# Reading a minibinder's interface with a carboxypeptidase regulatory-like domain

The starting design is a helical minibinder of 84 residues. Its second helix lies across strands and loops of the target, a carboxypeptidase regulatory-like domain-containing protein from Rubinisphaera brasiliensis, and its first helix adds contacts alongside.

Target sequence, possibly one domain of the protein: MRVSIAAVLTAFSLFLTGCGGGGDTPDLGKVYGKVTIDGNPAASVLVTYTPAAGGRQSIGETGPDGSYQLVYSSDNMGAIIGEHNVTISSIVELDPESADTMNPGSSVPKEYLDVTKTVTVDAGSNEIDLTYP

Starting binder: SLKIMIKKFKRYLKFIVKNPPKNPSIKKSILKRLNFYADDFLENPEKVKKLVDKEEIKIALKYAKKLKSKIKPKIEKLLESLLQ

Predicted complex (target, then binder):
Amino acid sequence: MRVSIAAVLTAFSLFLTGCGGGGDTPDLGKVYGKVTIDGNPAASVLVTYTPAAGGRQSIGETGPDGSYQLVYSSDNMGAIIGEHNVTISSIVELDPESADTMNPGSSVPKEYLDVTKTVTVDAGSNEIDLTYP
Amino acid sequence: SLKIMIKKFKRYLKFIVKNPPKNPSIKKSILKRLNFYADDFLENPEKVKKLVDKEEIKIALKYAKKLKSKIKPKIEKLLESLLQ
């Protein structure tokens, strides 16, 4: 309980938030939605948001009902505010018991692997559904 | 969590090198996940160093050197920084 006194009140929130403000996190918007492929909710799909202006990608994995939420980093949800190019791909999970075994997931049809959608992420929460075709 | 991402990173890196999937959608997915983890770890390698065993990172680097992908230099850079 001592020492971090040095954390002094003025810098207090900075230390609690970032543990030393080494990297700057850009402004993020939270993103969630559903992926539909050929009229059906698409489970086990990796959704990748790539900011058009550059910066870190965000990813989300769809659940059984096709819903996803974007992760920006281990510490932050969402995606950089601005325009993004969005792509999808198939996921399989590695079986924790059989190190080299994969559990199959949804198969994204080849014609949709090359499809890039452009979306805009705003501050706050964004519901963005992705439909293929 | 960071520990889960580190565990998945090591497993997917080994898997993509030893058992490269023929399905391009699955291969693309694994490489995008590896790239995402690497970007996250590169934001604060010191935080990651506290959670890894250096011998395991040396093994991971051996797999990274065999990686056939555009992300290979980034993965190598990350793993080398974790050994510093």

All structures and outcomes here are computed predictions, and none has been measured. Each mutant is made from and compared with the template, meaning the best design so far. Target residues are always marked as such, and all others belong to the binder.

## 1. F36L

Problem: F36, in helix 2, rests against target I59, V71 and Y72. Consider F36L. Does it raise, lower or preserve binding?

Solution: It lowers predicted binding sharply, and no reliable pose emerges. Leucine is hydrophobic too, but probably cannot cover this patch as the broad phenyl ring does.

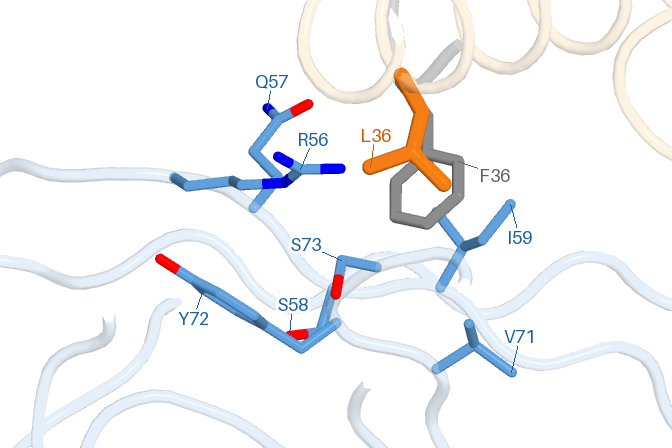
F36L near target I59, V71 and Y72, with the old side chain gray, the new one orange and target residues blue. In every panel, a dashed line is a polar contact in that particular model; some don't hold up in repeat predictions, and the text doesn't count them.

## 2. F36Y

Problem: F36Y adds a hydroxyl to the ring that lies on target I59, V71 and Y72. Is this mutant going to bind worse?

Solution: Yes, it is predicted to bind worse. Y36 keeps the same partners, but R11 loses its hydrogen bond to the target D95 backbone and F15 leaves target D100. The hydroxyl may suit this largely nonpolar patch poorly and nudge the binder.

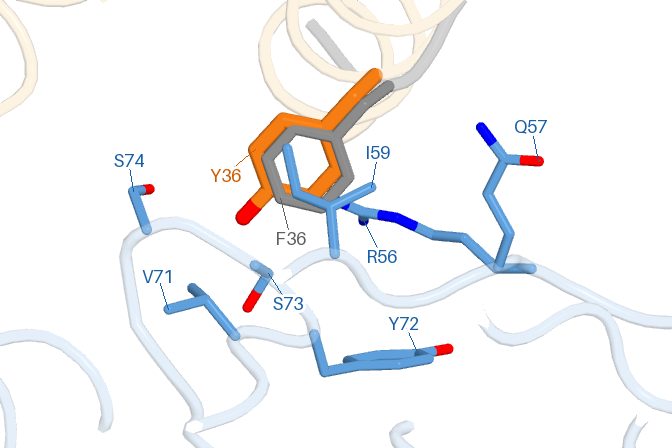
F36Y beside target I59, V71, Y72 and S73.

## 3. Y12L+S29Y+K32Y+F36M

Problem: Y12, in helix 1, hydrogen-bonds to target V92 and E93 and touches target L94. In helix 2, S29 bonds to the target S90 backbone, K32 lies on target L46 and T48, and F36 covers its hydrophobic patch. Can I order Y12L+S29Y+K32Y+F36M without worrying about losing binding?

Solution: No, predicted binding drops steeply, and the binder cannot be placed with confidence. Lost hydrogen bonds, crowding by the new tyrosines and removal of the F36 ring could each contribute.

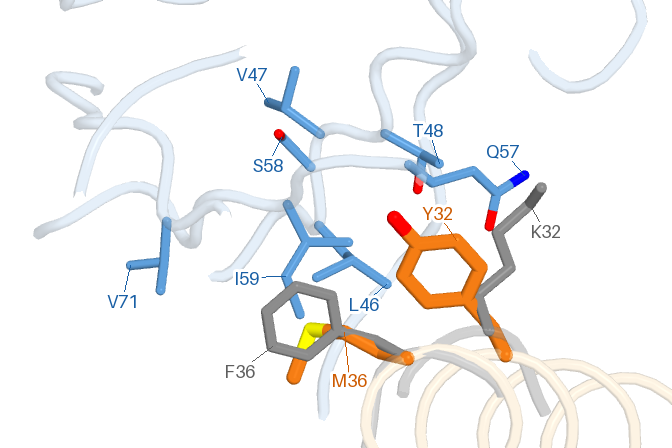
F36M and K32Y laid onto the template's pose, near target L46, T48, I59 and V71.

## 4. D40E

Problem: D40, in helix 2, forms a salt bridge with target R56, touches target S73 and hydrogen-bonds to target S74. Does D40E reduce affinity?

Solution: No, predicted affinity increases, and this becomes the template. E40 keeps the salt bridge and hydrogen bonds, while P24 now meets target L113. The extra methylene may let the acid reach its partners with the helix better seated.

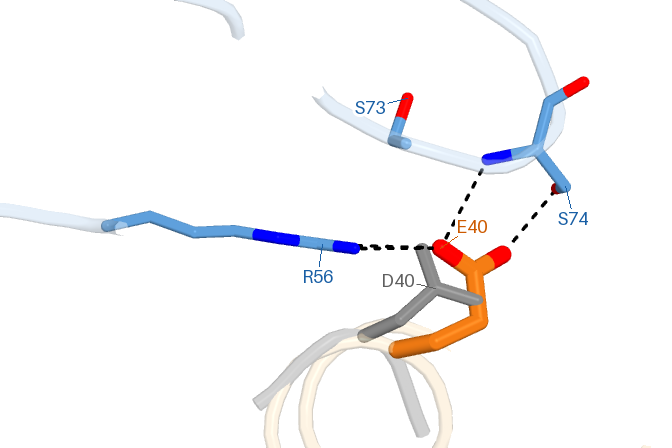
D40E with target R56, S73 and S74.

## 5. F15K+S25W+K32Q

Problem: F15, in helix 1, touches target L94 and M102. S25, early in helix 2, hydrogen-bonds to target S90 and contacts target L113, while K32 lies on target T48. How does F15K+S25W+K32Q fare against the template?

Solution: It fares far worse in prediction, with no dependable pose. Tryptophan may be too large for the serine's site, and lysine brings charge to a nonpolar contact, but their effects cannot be separated.

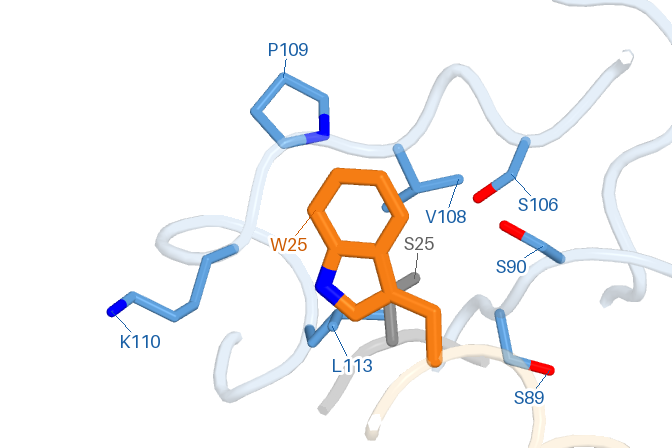
S25W near target S89, S90, V108 and L113.

## 6. R11K+S25Q+I26V

Problem: R11, in helix 1, touches target P96, S25 bonds to target S90, and I26 sits against target V92 and M102. Consider R11K+S25Q+I26V. Does it raise, lower or preserve binding?

Solution: It lowers predicted binding greatly and leaves the pose uncertain. Glutamine is polar, but perhaps too long to reproduce serine's close hydrogen bonds. Shortening the other two side chains may also cost packing.

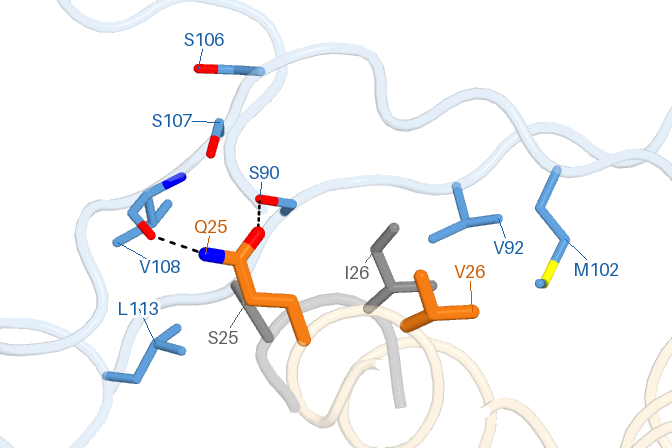
S25Q and I26V near target S90, V92, M102 and L113.

## 7. K32S+R33E+N35I+D39E

Problem: Along helix 2, K32 touches target T48, R33 forms salt bridges with target E61 and E93, N35 hydrogen-bonds to target Q57, and D39 lies against target R56. Is K32S+R33E+N35I+D39E going to bind worse?

Solution: Yes, far worse by prediction. E39 still meets target R56, but S32, E33 and I35 only graze the surface. Reversing a charge near two target glutamates plausibly causes repulsion, and isoleucine cannot replace asparagine's hydrogen bond. Neither effect is tested alone.

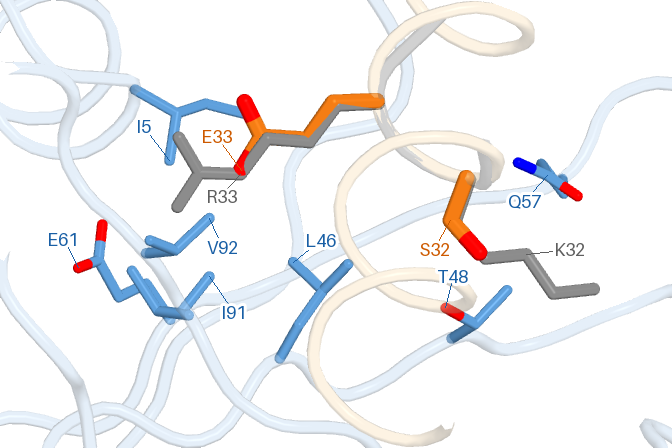
R33E and K32S near target L46, T48, E61 and I91.

## 8. S25R+I26V+N35D

Problem: S25 bonds to target S90, I26 contacts target V92 and M102, and N35 bonds to target Q57. Can I order S25R+I26V+N35D and expect to keep binding?

Solution: No, a large loss is predicted. The binder shifts, with R25 forming a salt bridge to target D114 and a hydrogen bond to the target L113 backbone. V26 makes only glancing contact, D35 has no lasting partner, and Y12 trades target V92 and L94 for target E61 and I91. The new contacts apparently do not make up for the original fit.

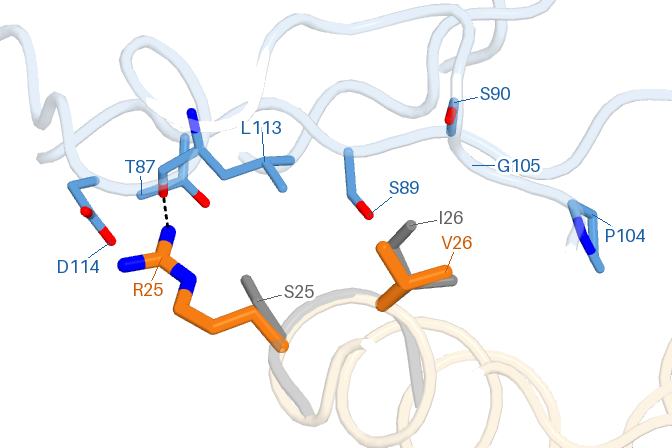
S25R and I26V near target S90, L113 and D114, with the old binder laid onto the new pose.

## 9. R33V

Problem: R33 pairs its positive charge with target E61 and E93. Does R33V reduce affinity?

Solution: No, computed affinity rises, making this the template. V33 settles against target L46. Elsewhere, L2 meets target S74, and R11 and Y12 gain hydrogen bonds to target S98 and E61 respectively, although F15, P24 and S25 give up some contact. Nonpolar packing may offset the salt bridges, which often contribute little when exposed to water.

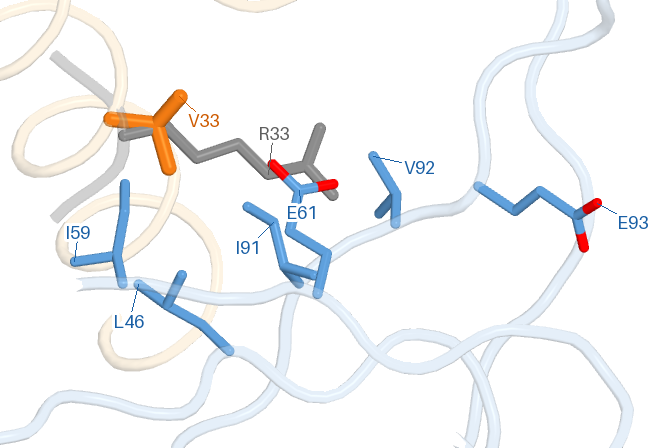
R33V among target L46, E61, I91 and E93.

## 10. L79F

Problem: L79, in helix 4, has no persistent contact with the target. How does L79F compare with the template?

Solution: It is predicted to fare about equally and is not kept. F79 also stays off the target, which probably explains the tie, even though F15 and F36 regain contact with target L94 and Y72 respectively.

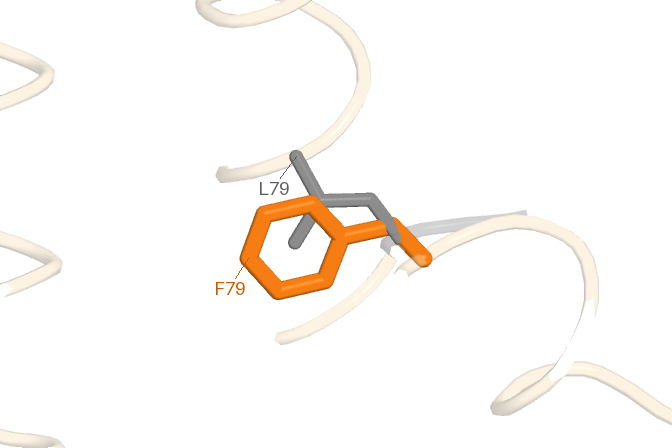
L79F, with no target residue near enough to draw.

## 11. S29V

Problem: S29 nestles against target L46 and I91, hydrogen-bonding to target S89 and the target S90 backbone. Consider S29V. Does it raise, lower or preserve binding?

Solution: It lowers predicted binding severely, and no convincing pose remains. Valine removes the hydroxyl and adds a branch, so this site likely needs small size, hydrogen bonding or both.

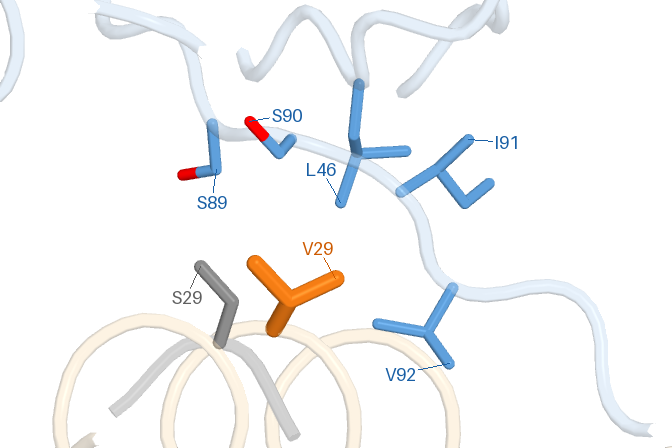
S29V beside target L46, S89, S90 and I91.

## 12. N23D+K32E+V33R

Problem: N23, in the loop before helix 2, brushes target S107, while K32 and V33 both rest on target L46. Is N23D+K32E+V33R going to bind worse?

Solution: No, it is predicted to bind better and becomes the template. E32 hydrogen-bonds to target T48 and S89, R33 recovers its salt bridges, and D23 still only brushes target S107. S25 adds a backbone-to-backbone bond with target S90. Glutamate accepting bonds from target hydroxyls is a plausible source of the gain, though K32E is not isolated.

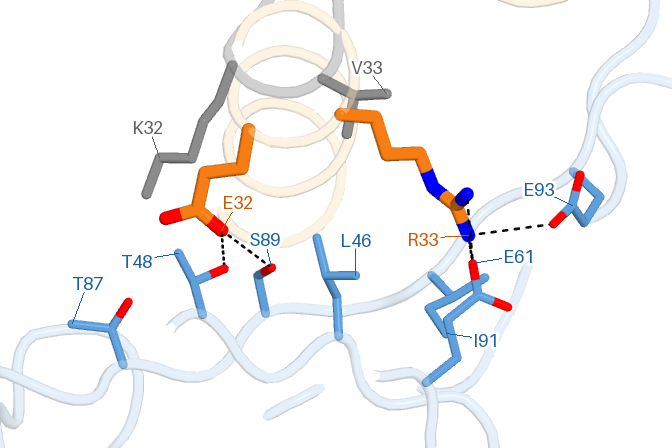
V33R and K32E with target T48, E61, S89 and E93.

## 13. K8R+Y12F+F36Y

Problem: K8, in helix 1, grazes target E93, Y12 hydrogen-bonds to target V92 and E93, and F36 covers target I59, V71 and Y72. Can I order K8R+Y12F+F36Y without risking binding?

Solution: No, binding is expected to fall sharply, and the pose is unresolved. F36Y was already unfavorable alone, and removing the Y12 hydroxyl may add to the cost.

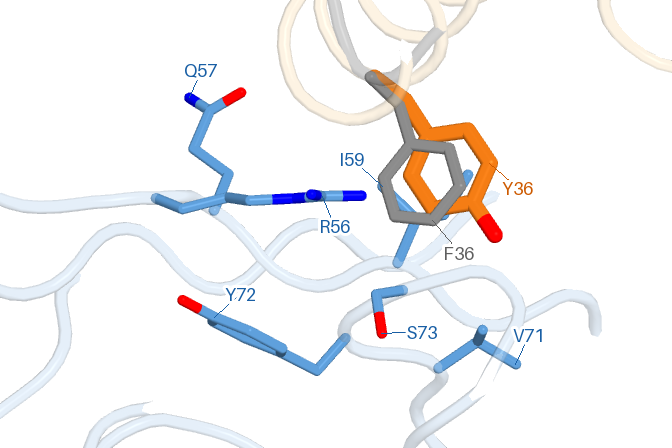
F36Y laid onto the template's pose, near target I59, V71 and Y72.

## 14. P24L+S25F+D39Q

Problem: P24 and S25 touch target L113, S25 also bonds to target S90, and D39 lies against target R56. Does P24L+S25F+D39Q reduce affinity?

Solution: Yes, modelled affinity decreases greatly. In a shifted pose, F25 lies on target K110, L113 and D114, L24 loses contact, and Q39 stays with target R56. K28 lets go of target S89 and L113. The bulky ring may push this end of the helix out of place.

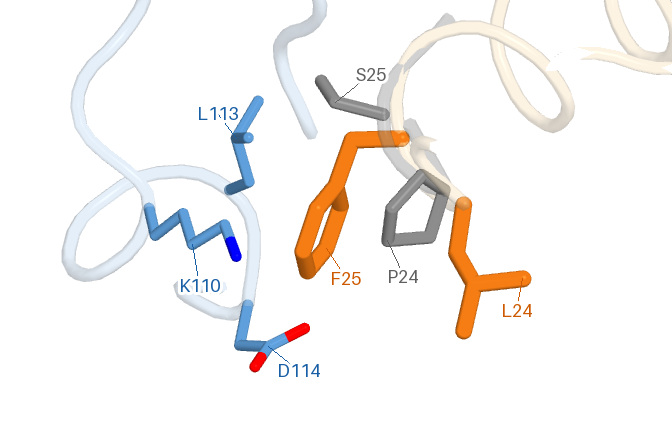
S25F and P24L near target K110, L113 and D114, with the old binder laid onto the new pose.

## 15. P20D+P24T+S25E+E40D

Problem: P20 sits in a loop without a regular target partner. P24 touches target L113, S25 bonds to target S90, and E40 engages target R56 and S74. How does P20D+P24T+S25E+E40D fare against the template?

Solution: It fares far worse computationally, with no trustworthy placement. E40D undoes an earlier gain, but the starting design held a pose with D40. The other mutations therefore probably contribute, perhaps especially the longer side chain at position 25.

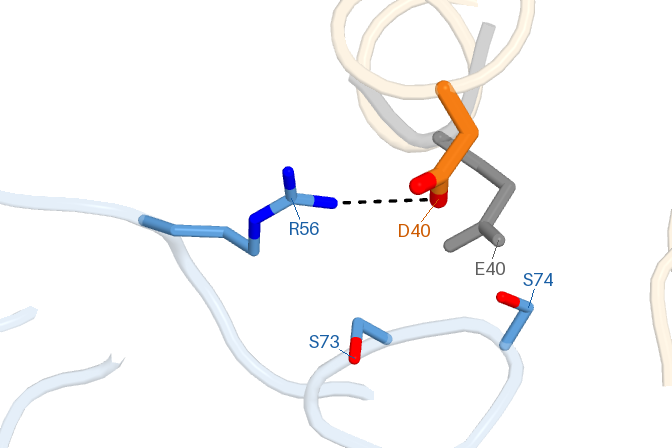
E40D with target R56, S73 and S74.

## 16. F15I+K27R+P45I+S81E

Problem: F15 contacts target L94, D100 and M102. K27 and P45 in helix 2, and S81 in helix 4, have no stable target partners. Consider F15I+K27R+P45I+S81E. Does it raise, lower or preserve binding?

Solution: It raises predicted binding, and all four mutations enter the template. I15 only skims target L94, the other three stay off the target, and F36 gains contact with target S73. These contacts do not readily explain the improvement.

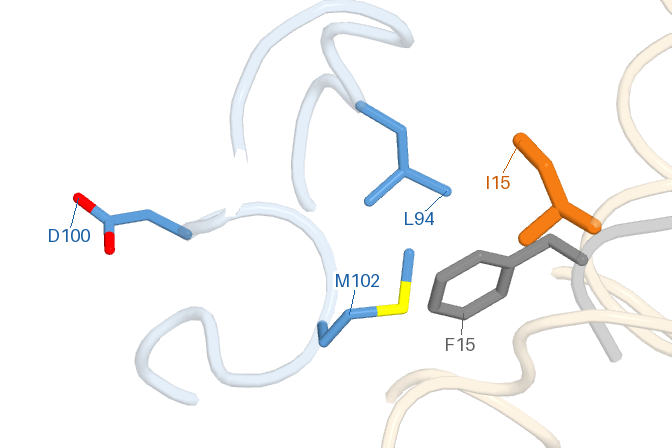
F15I near target L94, D100 and M102.

## 17. P21S

Problem: P21, in the loop before helix 2, lightly touches target M102. Is P21S going to bind worse?

Solution: Yes, the prediction is worse, so the template stands. S21 makes no sustained contact, and F36 loses target S73. Proline's rigidity may help position helix 2, though the contacts alone cannot establish that.

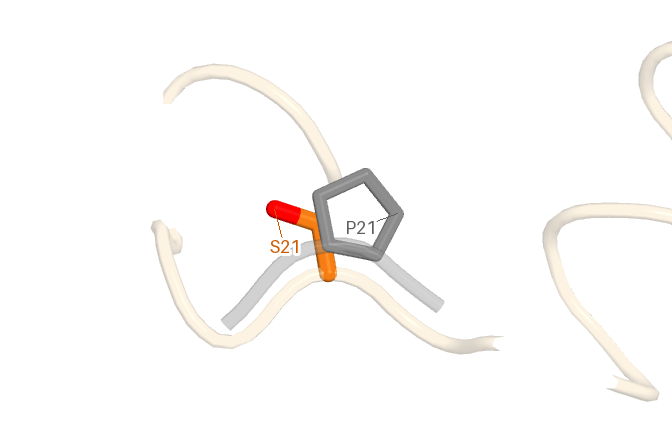
P21S, with the old binder laid onto the new pose and no target residue near enough to draw.

## What this target wants

The best design is mutant 16, predicted to bind far better than the start. It carries F15I+N23D+K27R+K32E+D40E+P45I+S81E, with position 33 back to arginine.

Final binder: SLKIMIKKFKRYLKIIVKNPPKDPSIRKSILERLNFYADEFLENIEKVKKLVDKEEIKIALKYAKKLKSKIKPKIEKLLEELLQ

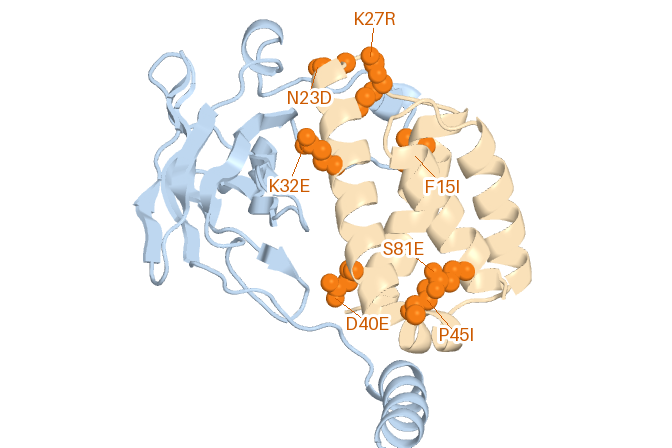
The final complex, with the target pale blue, the binder pale orange and side chains that differ from the start as orange spheres.

The predictions favor an interface carried by helix 2, with small hydroxyl side chains at positions 25 and 29 beside target S89 and S90, and phenylalanine at 36 on target I59, V71 and Y72. Single mutations support S29 and F36. The case for S25 is indirect, since every larger replacement came with other mutations.

They also favor glutamate over aspartate at 40, facing target R56 and S74. More tentatively, they support glutamate at 32 for target T48 and S89, asparagine at 35 for target Q57, and tyrosine at 12 against target L94. Position 33 accepts valine or arginine, and its salt bridges are not among the final design's contacts. Position 15 need not be aromatic.

On these predictions, avoid bulk at 25 and 29, leucine or tyrosine at 36, serine in place of the loop proline at 21, and probably an acid at 33 near target E61 and E93.